Interviewer: The target is the Mth938 domain-containing protein of the seahorse Hippocampus comes, with this sequence: MSSPEIVSLSWGRMAVKGAPSPYKDCKVWPGGSRAWDWRETGTEHRPGVQVADVQEVLDKGVDLLLIGRGMNMALQVPPSTVERVTATGVQVRVLQTEAAVAEYNRLARGGANVGGVFHSTC

The binder is a nanobody, numbered sequentially along its chain, and it starts as: QVQLQESGGGLVQPGGSLRLSCAASGFTLRDYRMRWYRQAPGEEREFVAFIQAGSDTTNYADSVKGRFTISRDNGKNTLYLQMNSLKPEDTAVYFCVATGKYFKSSWGQGTQVTVSS

Where does it sit?

Designer: On a patch of the target that includes the loop from G61 to D63, the stretch from A87 to R93, and the loop around N113. All structures and binding outcomes here are computer predictions, not measurements.

Interviewer: What does S105Q, in the binder's CDR3, do?

Designer: Predicted affinity is higher. S105 hydrogen-bonds to the target's D63, whereas glutamine rests against the target's N113. The pose shifts: binder R33 gains a salt bridge to D63, and binder R35 and Y37 gain hydrogen bonds to the target's G61 backbone. Some aromatic packing on the target's G61 and T88 is lost, but the new polar contacts may outweigh it. This candidate becomes the running best.

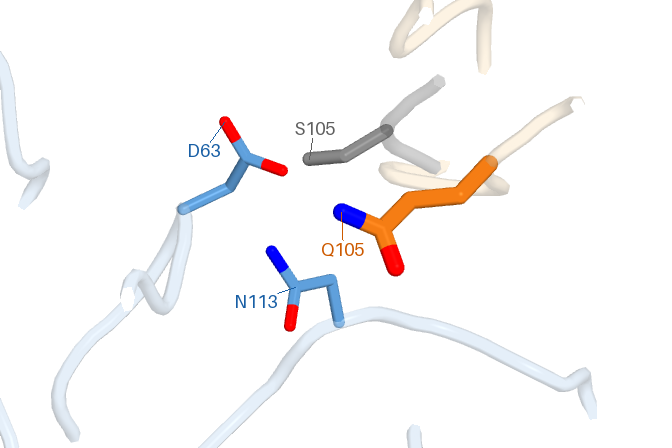
S105Q beside target D63 and N113, with the old side chain gray, the new one orange and target residues blue. These views use one predicted model apiece and draw its polar contacts as dashes; only those that persist from model to model count as bonds in the text.

Interviewer: What about R33N in CDR1, with F50K and N59D in CDR2?

Designer: Together they are predicted to be very harmful. In the running best, R33 pairs with target D63 and hydrogen-bonds to the target's G89 backbone, while F50 lies against G89 and N59 against target T88. The candidate has no reliable pose, and the blame cannot be divided among the mutations.

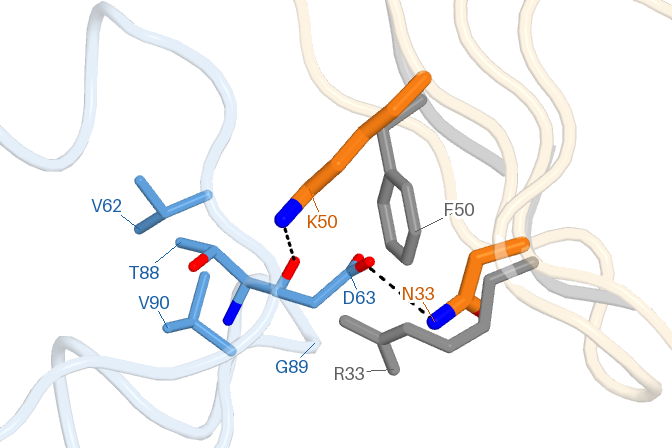
R33N and F50K with target V62, D63, T88, G89 and V90.

Interviewer: And R33K and F50N, combined with K104S in CDR3?

Designer: Predicted affinity is far lower, and no convincing complex forms. Lysine keeps the charge at 33, but the ring at 50 is gone, as is the K104 side chain, which hydrogen-bonds to the target's G110 backbone. Any of these could matter.

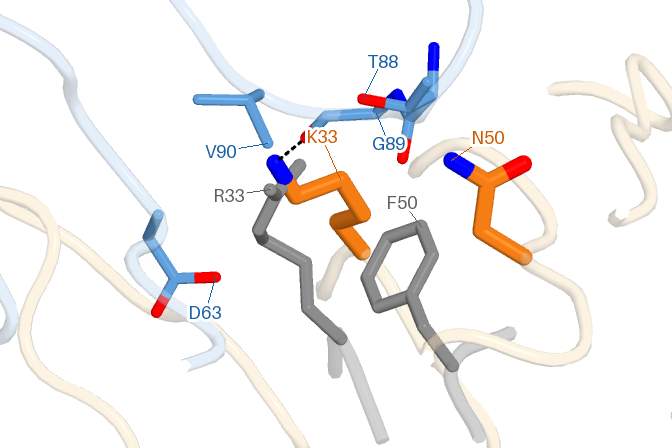
R33K and F50N near target D63, T88, G89 and V90.

Interviewer: How does R33M with F50Q and N59F fare?

Designer: This set is also predicted to be very harmful, leaving the placement uncertain. Methionine is long but cannot form a salt bridge with target D63, and glutamine offers target G89 no aromatic face. The separate effect of N59F is unknown.

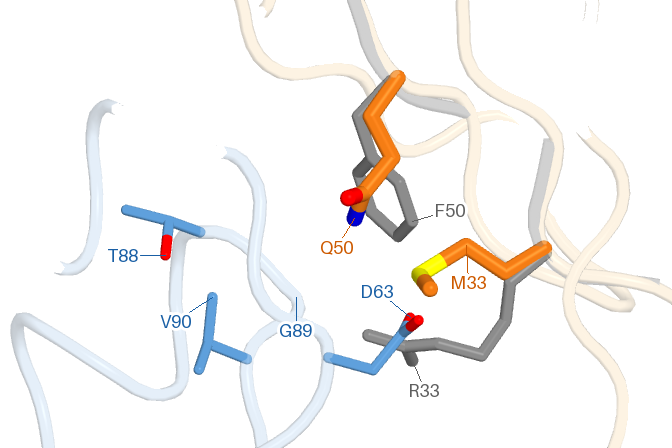
R33M and F50Q, laid onto the earlier design's pose, with target D63, T88, G89 and V90.

Interviewer: What happens with Y102W in CDR3?

Designer: Predicted affinity is lower. Tyrosine only grazes the target's A112, and tryptophan does the same, so the contacts don't explain the drop.

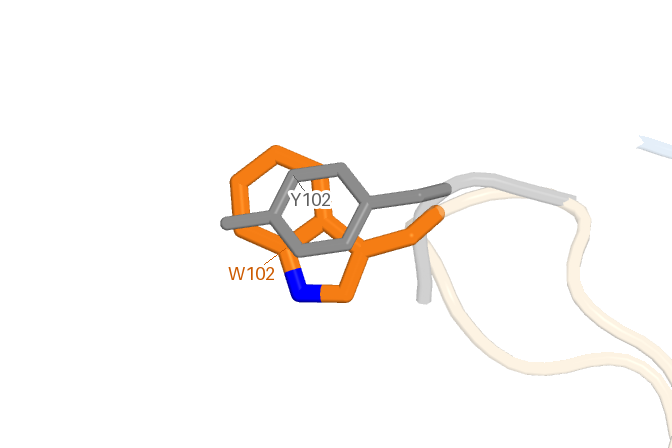
Y102W, with no target residue close enough to be drawn.

Interviewer: And Q52L in CDR2?

Designer: It is predicted to be very harmful. Q52 merely brushes the target's G89, yet with leucine no dependable pose emerges. So faint a contact leaves the cause unclear.

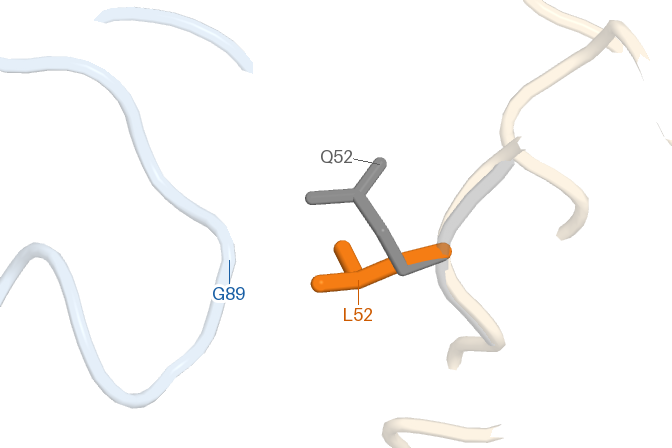
Q52L, laid onto the earlier design's pose, beside target G89.

Interviewer: What does R35Q, in CDR1, do?

Designer: Predicted affinity is much lower, with no trustworthy pose. R35 hydrogen-bonds to the backbone of target G61 and V62 and forms a salt bridge with D63. Arginine's flat, charged tip can serve several oxygens at once, which the shorter, neutral glutamine probably cannot match.

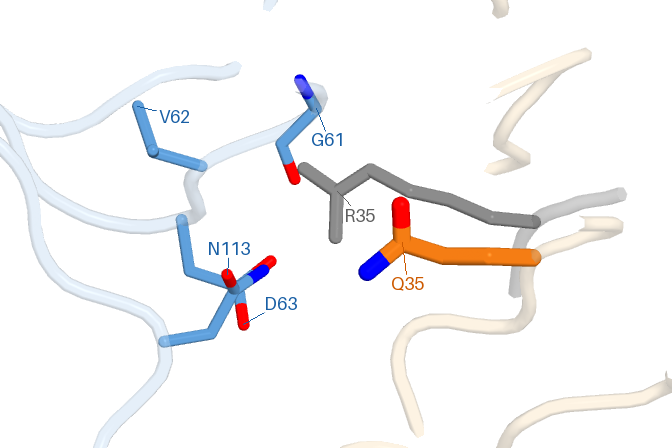
R35Q with target G61, V62, D63 and N113.

Interviewer: How about R33K by itself?

Designer: Even alone it is predicted to be very harmful, and the binder finds no clear position. Positive charge is apparently not enough: arginine's forked tip seems needed to reach both target D63 and the G89 backbone. Losing it could account for all the earlier combinations that change R33.

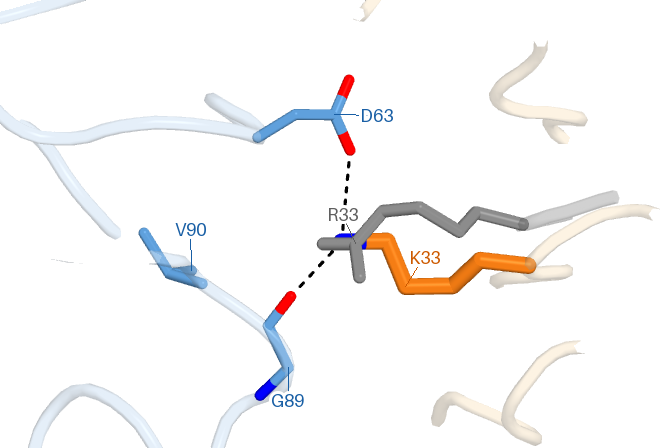
R33K with target D63, G89 and V90.

Interviewer: What is the effect of T99V in CDR3?

Designer: Predicted affinity is far lower. T99 both hydrogen-bonds to target D63 and nestles against it. Valine has nearly the same shape but no hydroxyl, and the pose becomes unreliable, which suggests that the hydrogen bond matters.

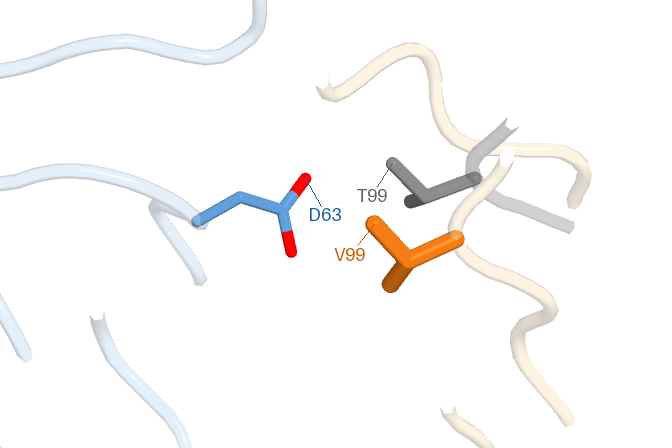
T99V beside target D63.

Interviewer: And T99N?

Designer: That is predicted to be very harmful too, again without a settled pose. Asparagine can donate a hydrogen bond, but its longer, differently shaped side chain may not fit against target D63 as threonine does.

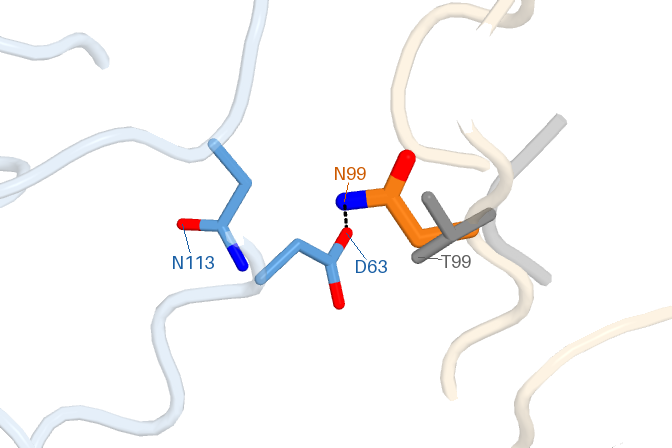
T99N with target D63 and N113.

Interviewer: Staying in CDR3, what about F103S?

Designer: Predicted affinity is much lower. The F103 ring sits among the target's D63, L64, Q91 and A112, while its backbone hydrogen-bonds to that of target N113. Serine gives no credible pose, probably because it is too small to cover that surface.

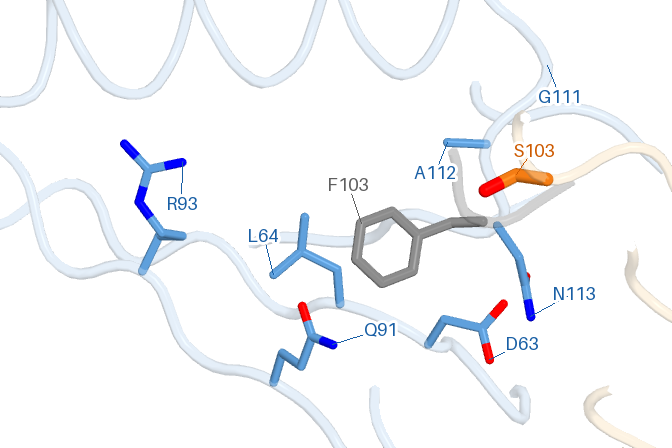
F103S with target D63, L64, Q91, R93, G111, A112 and N113.

Interviewer: How does Y102E fare?

Designer: It is predicted to be helpful. Where tyrosine hardly reaches target A112, glutamate forms a salt bridge with target R106, although binder K104 loses its hydrogen bond to target G110. Given the tryptophan result, this position seems to reward complementary charge over bulk. Y102E joins S105Q in the running best.

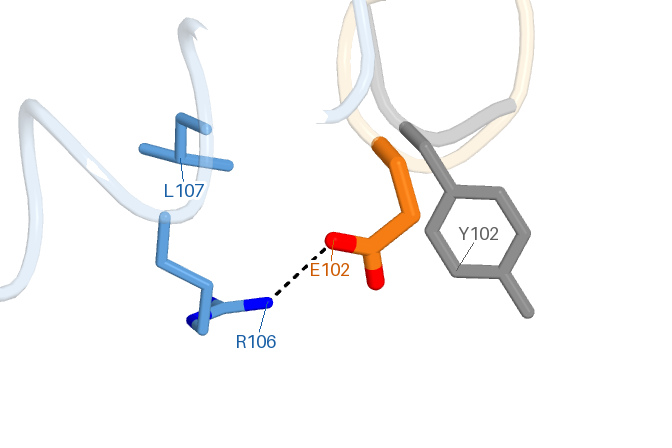
Y102E with target R106 and L107.

Interviewer: What do F103Y and K104R do together?

Designer: Predicted affinity is higher. Tyrosine preserves the ring's packing and the backbone bond to target N113, and adds a hydrogen bond to target Q91. At 104, lysine only leans on target G110, whereas arginine hydrogen-bonds to its backbone. Either mutation could supply the gain, and both are carried forward.

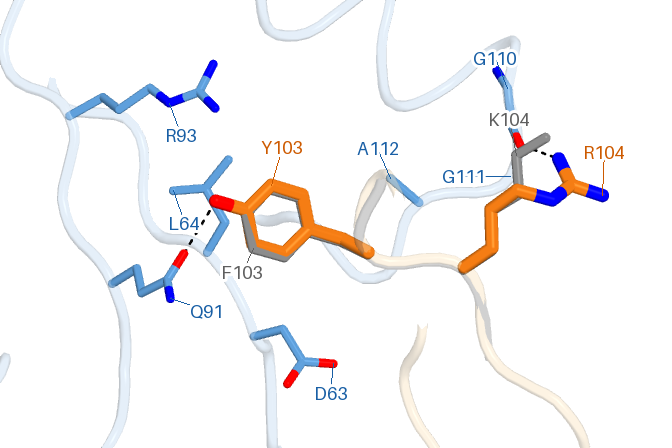
F103Y and K104R with target D63, L64, Q91, R93, G110, G111 and A112.

Interviewer: And T99S?

Designer: It is predicted to be very harmful. Serine keeps the hydrogen bond to target D63 but loses the packing against it. The pose shifts, and despite some new packing elsewhere, binder R35 and Y37 lose their hydrogen bonds to the target's G61 backbone. Taken with valine and asparagine, this suggests that position 99 needs both threonine's hydroxyl and its branched shape.

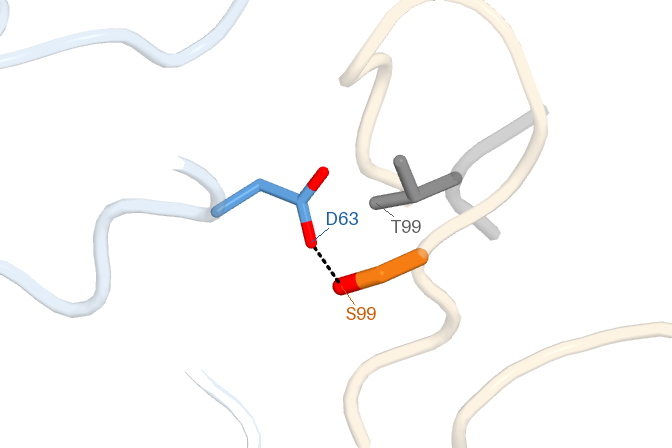
T99S beside target D63.

Interviewer: What about F50Q with Q52Y?

Designer: Predicted affinity is far lower, and no well-defined complex results. F50 lies on target G89, and Q52 just skims it. Glycine's exposed backbone suits a flat ring, which moving the aromatic to 52 may not replace. But Q52 has already proved sensitive, so either mutation could be responsible.

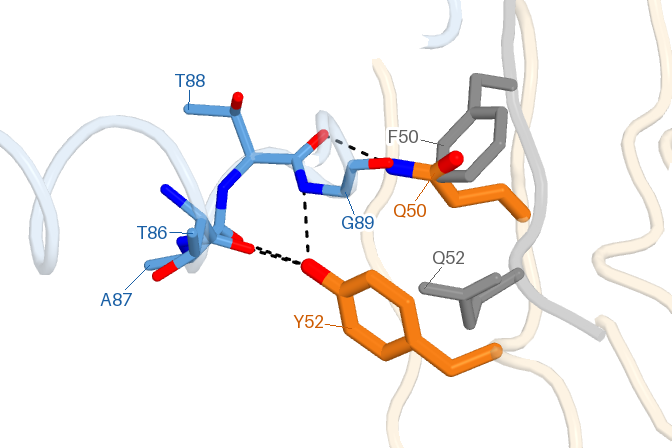
F50Q and Q52Y with target T86, A87, T88 and G89.

Interviewer: What comes of L29F in CDR1, with G54S and T57I in CDR2?

Designer: The combination is predicted to be helpful. Positions 29 and 54 make no lasting contact with the target before or after. T57 scarcely meets target A87, but isoleucine settles against target T88, and binder N59 regains contact there. That nonpolar packing is a plausible cause, though no candidate isolates it. All three mutations enter the running best.

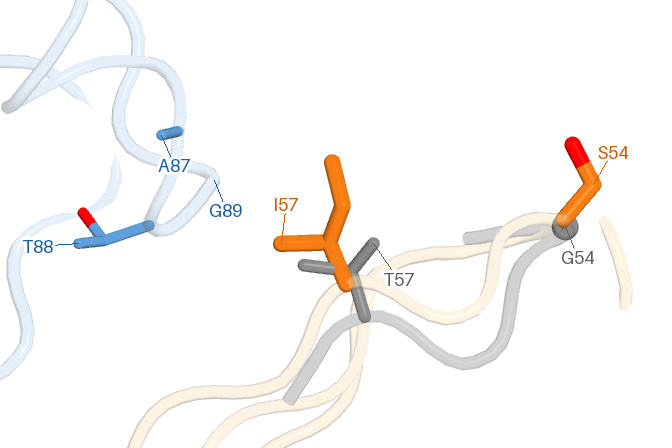
T57I and G54S with target A87, T88 and G89.

Interviewer: Which design is best overall?

Designer: That last candidate, carrying L29F, G54S, T57I, Y102E, F103Y, K104R and S105Q. Its predicted affinity is far higher than the starting design's, and its interface is modelled with confidence. Its sequence is: QVQLQESGGGLVQPGGSLRLSCAASGFTFRDYRMRWYRQAPGEEREFVAFIQASSDITNYADSVKGRFTISRDNGKNTLYLQMNSLKPEDTAVYFCVATGKEYRQSWGQGTQVTVSS

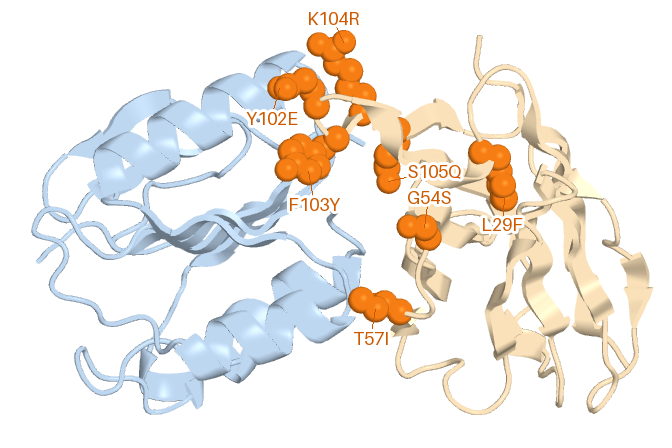
The final complex, with the target pale blue, the binder pale orange and side chains that differ from the start as orange spheres.

Interviewer: So what does this target want from a binder?

Designer: The predictions favor a polar core around target D63. Binder R33 and R35 pair with its charge while bonding to nearby backbone, and T99 supplies a hydroxyl and a close fit. In CDR3, they favor an aromatic ring at 103 against target L64 and Q91, an acid at 102 facing target R106, and glutamine at 105 beside target N113. Tyrosine at 103 and arginine at 104 are favored as a pair. The best design also covers target T88 and G89 with I57, N59 and F50, and target G61 with framework Y37 and F47.

The predictions argue against replacing R33, R35 or T99, even with similar residues, and against serine at 103, tryptophan at 102 or leucine at 52. Keeping F50 is prudent, though it is only ever changed alongside other positions.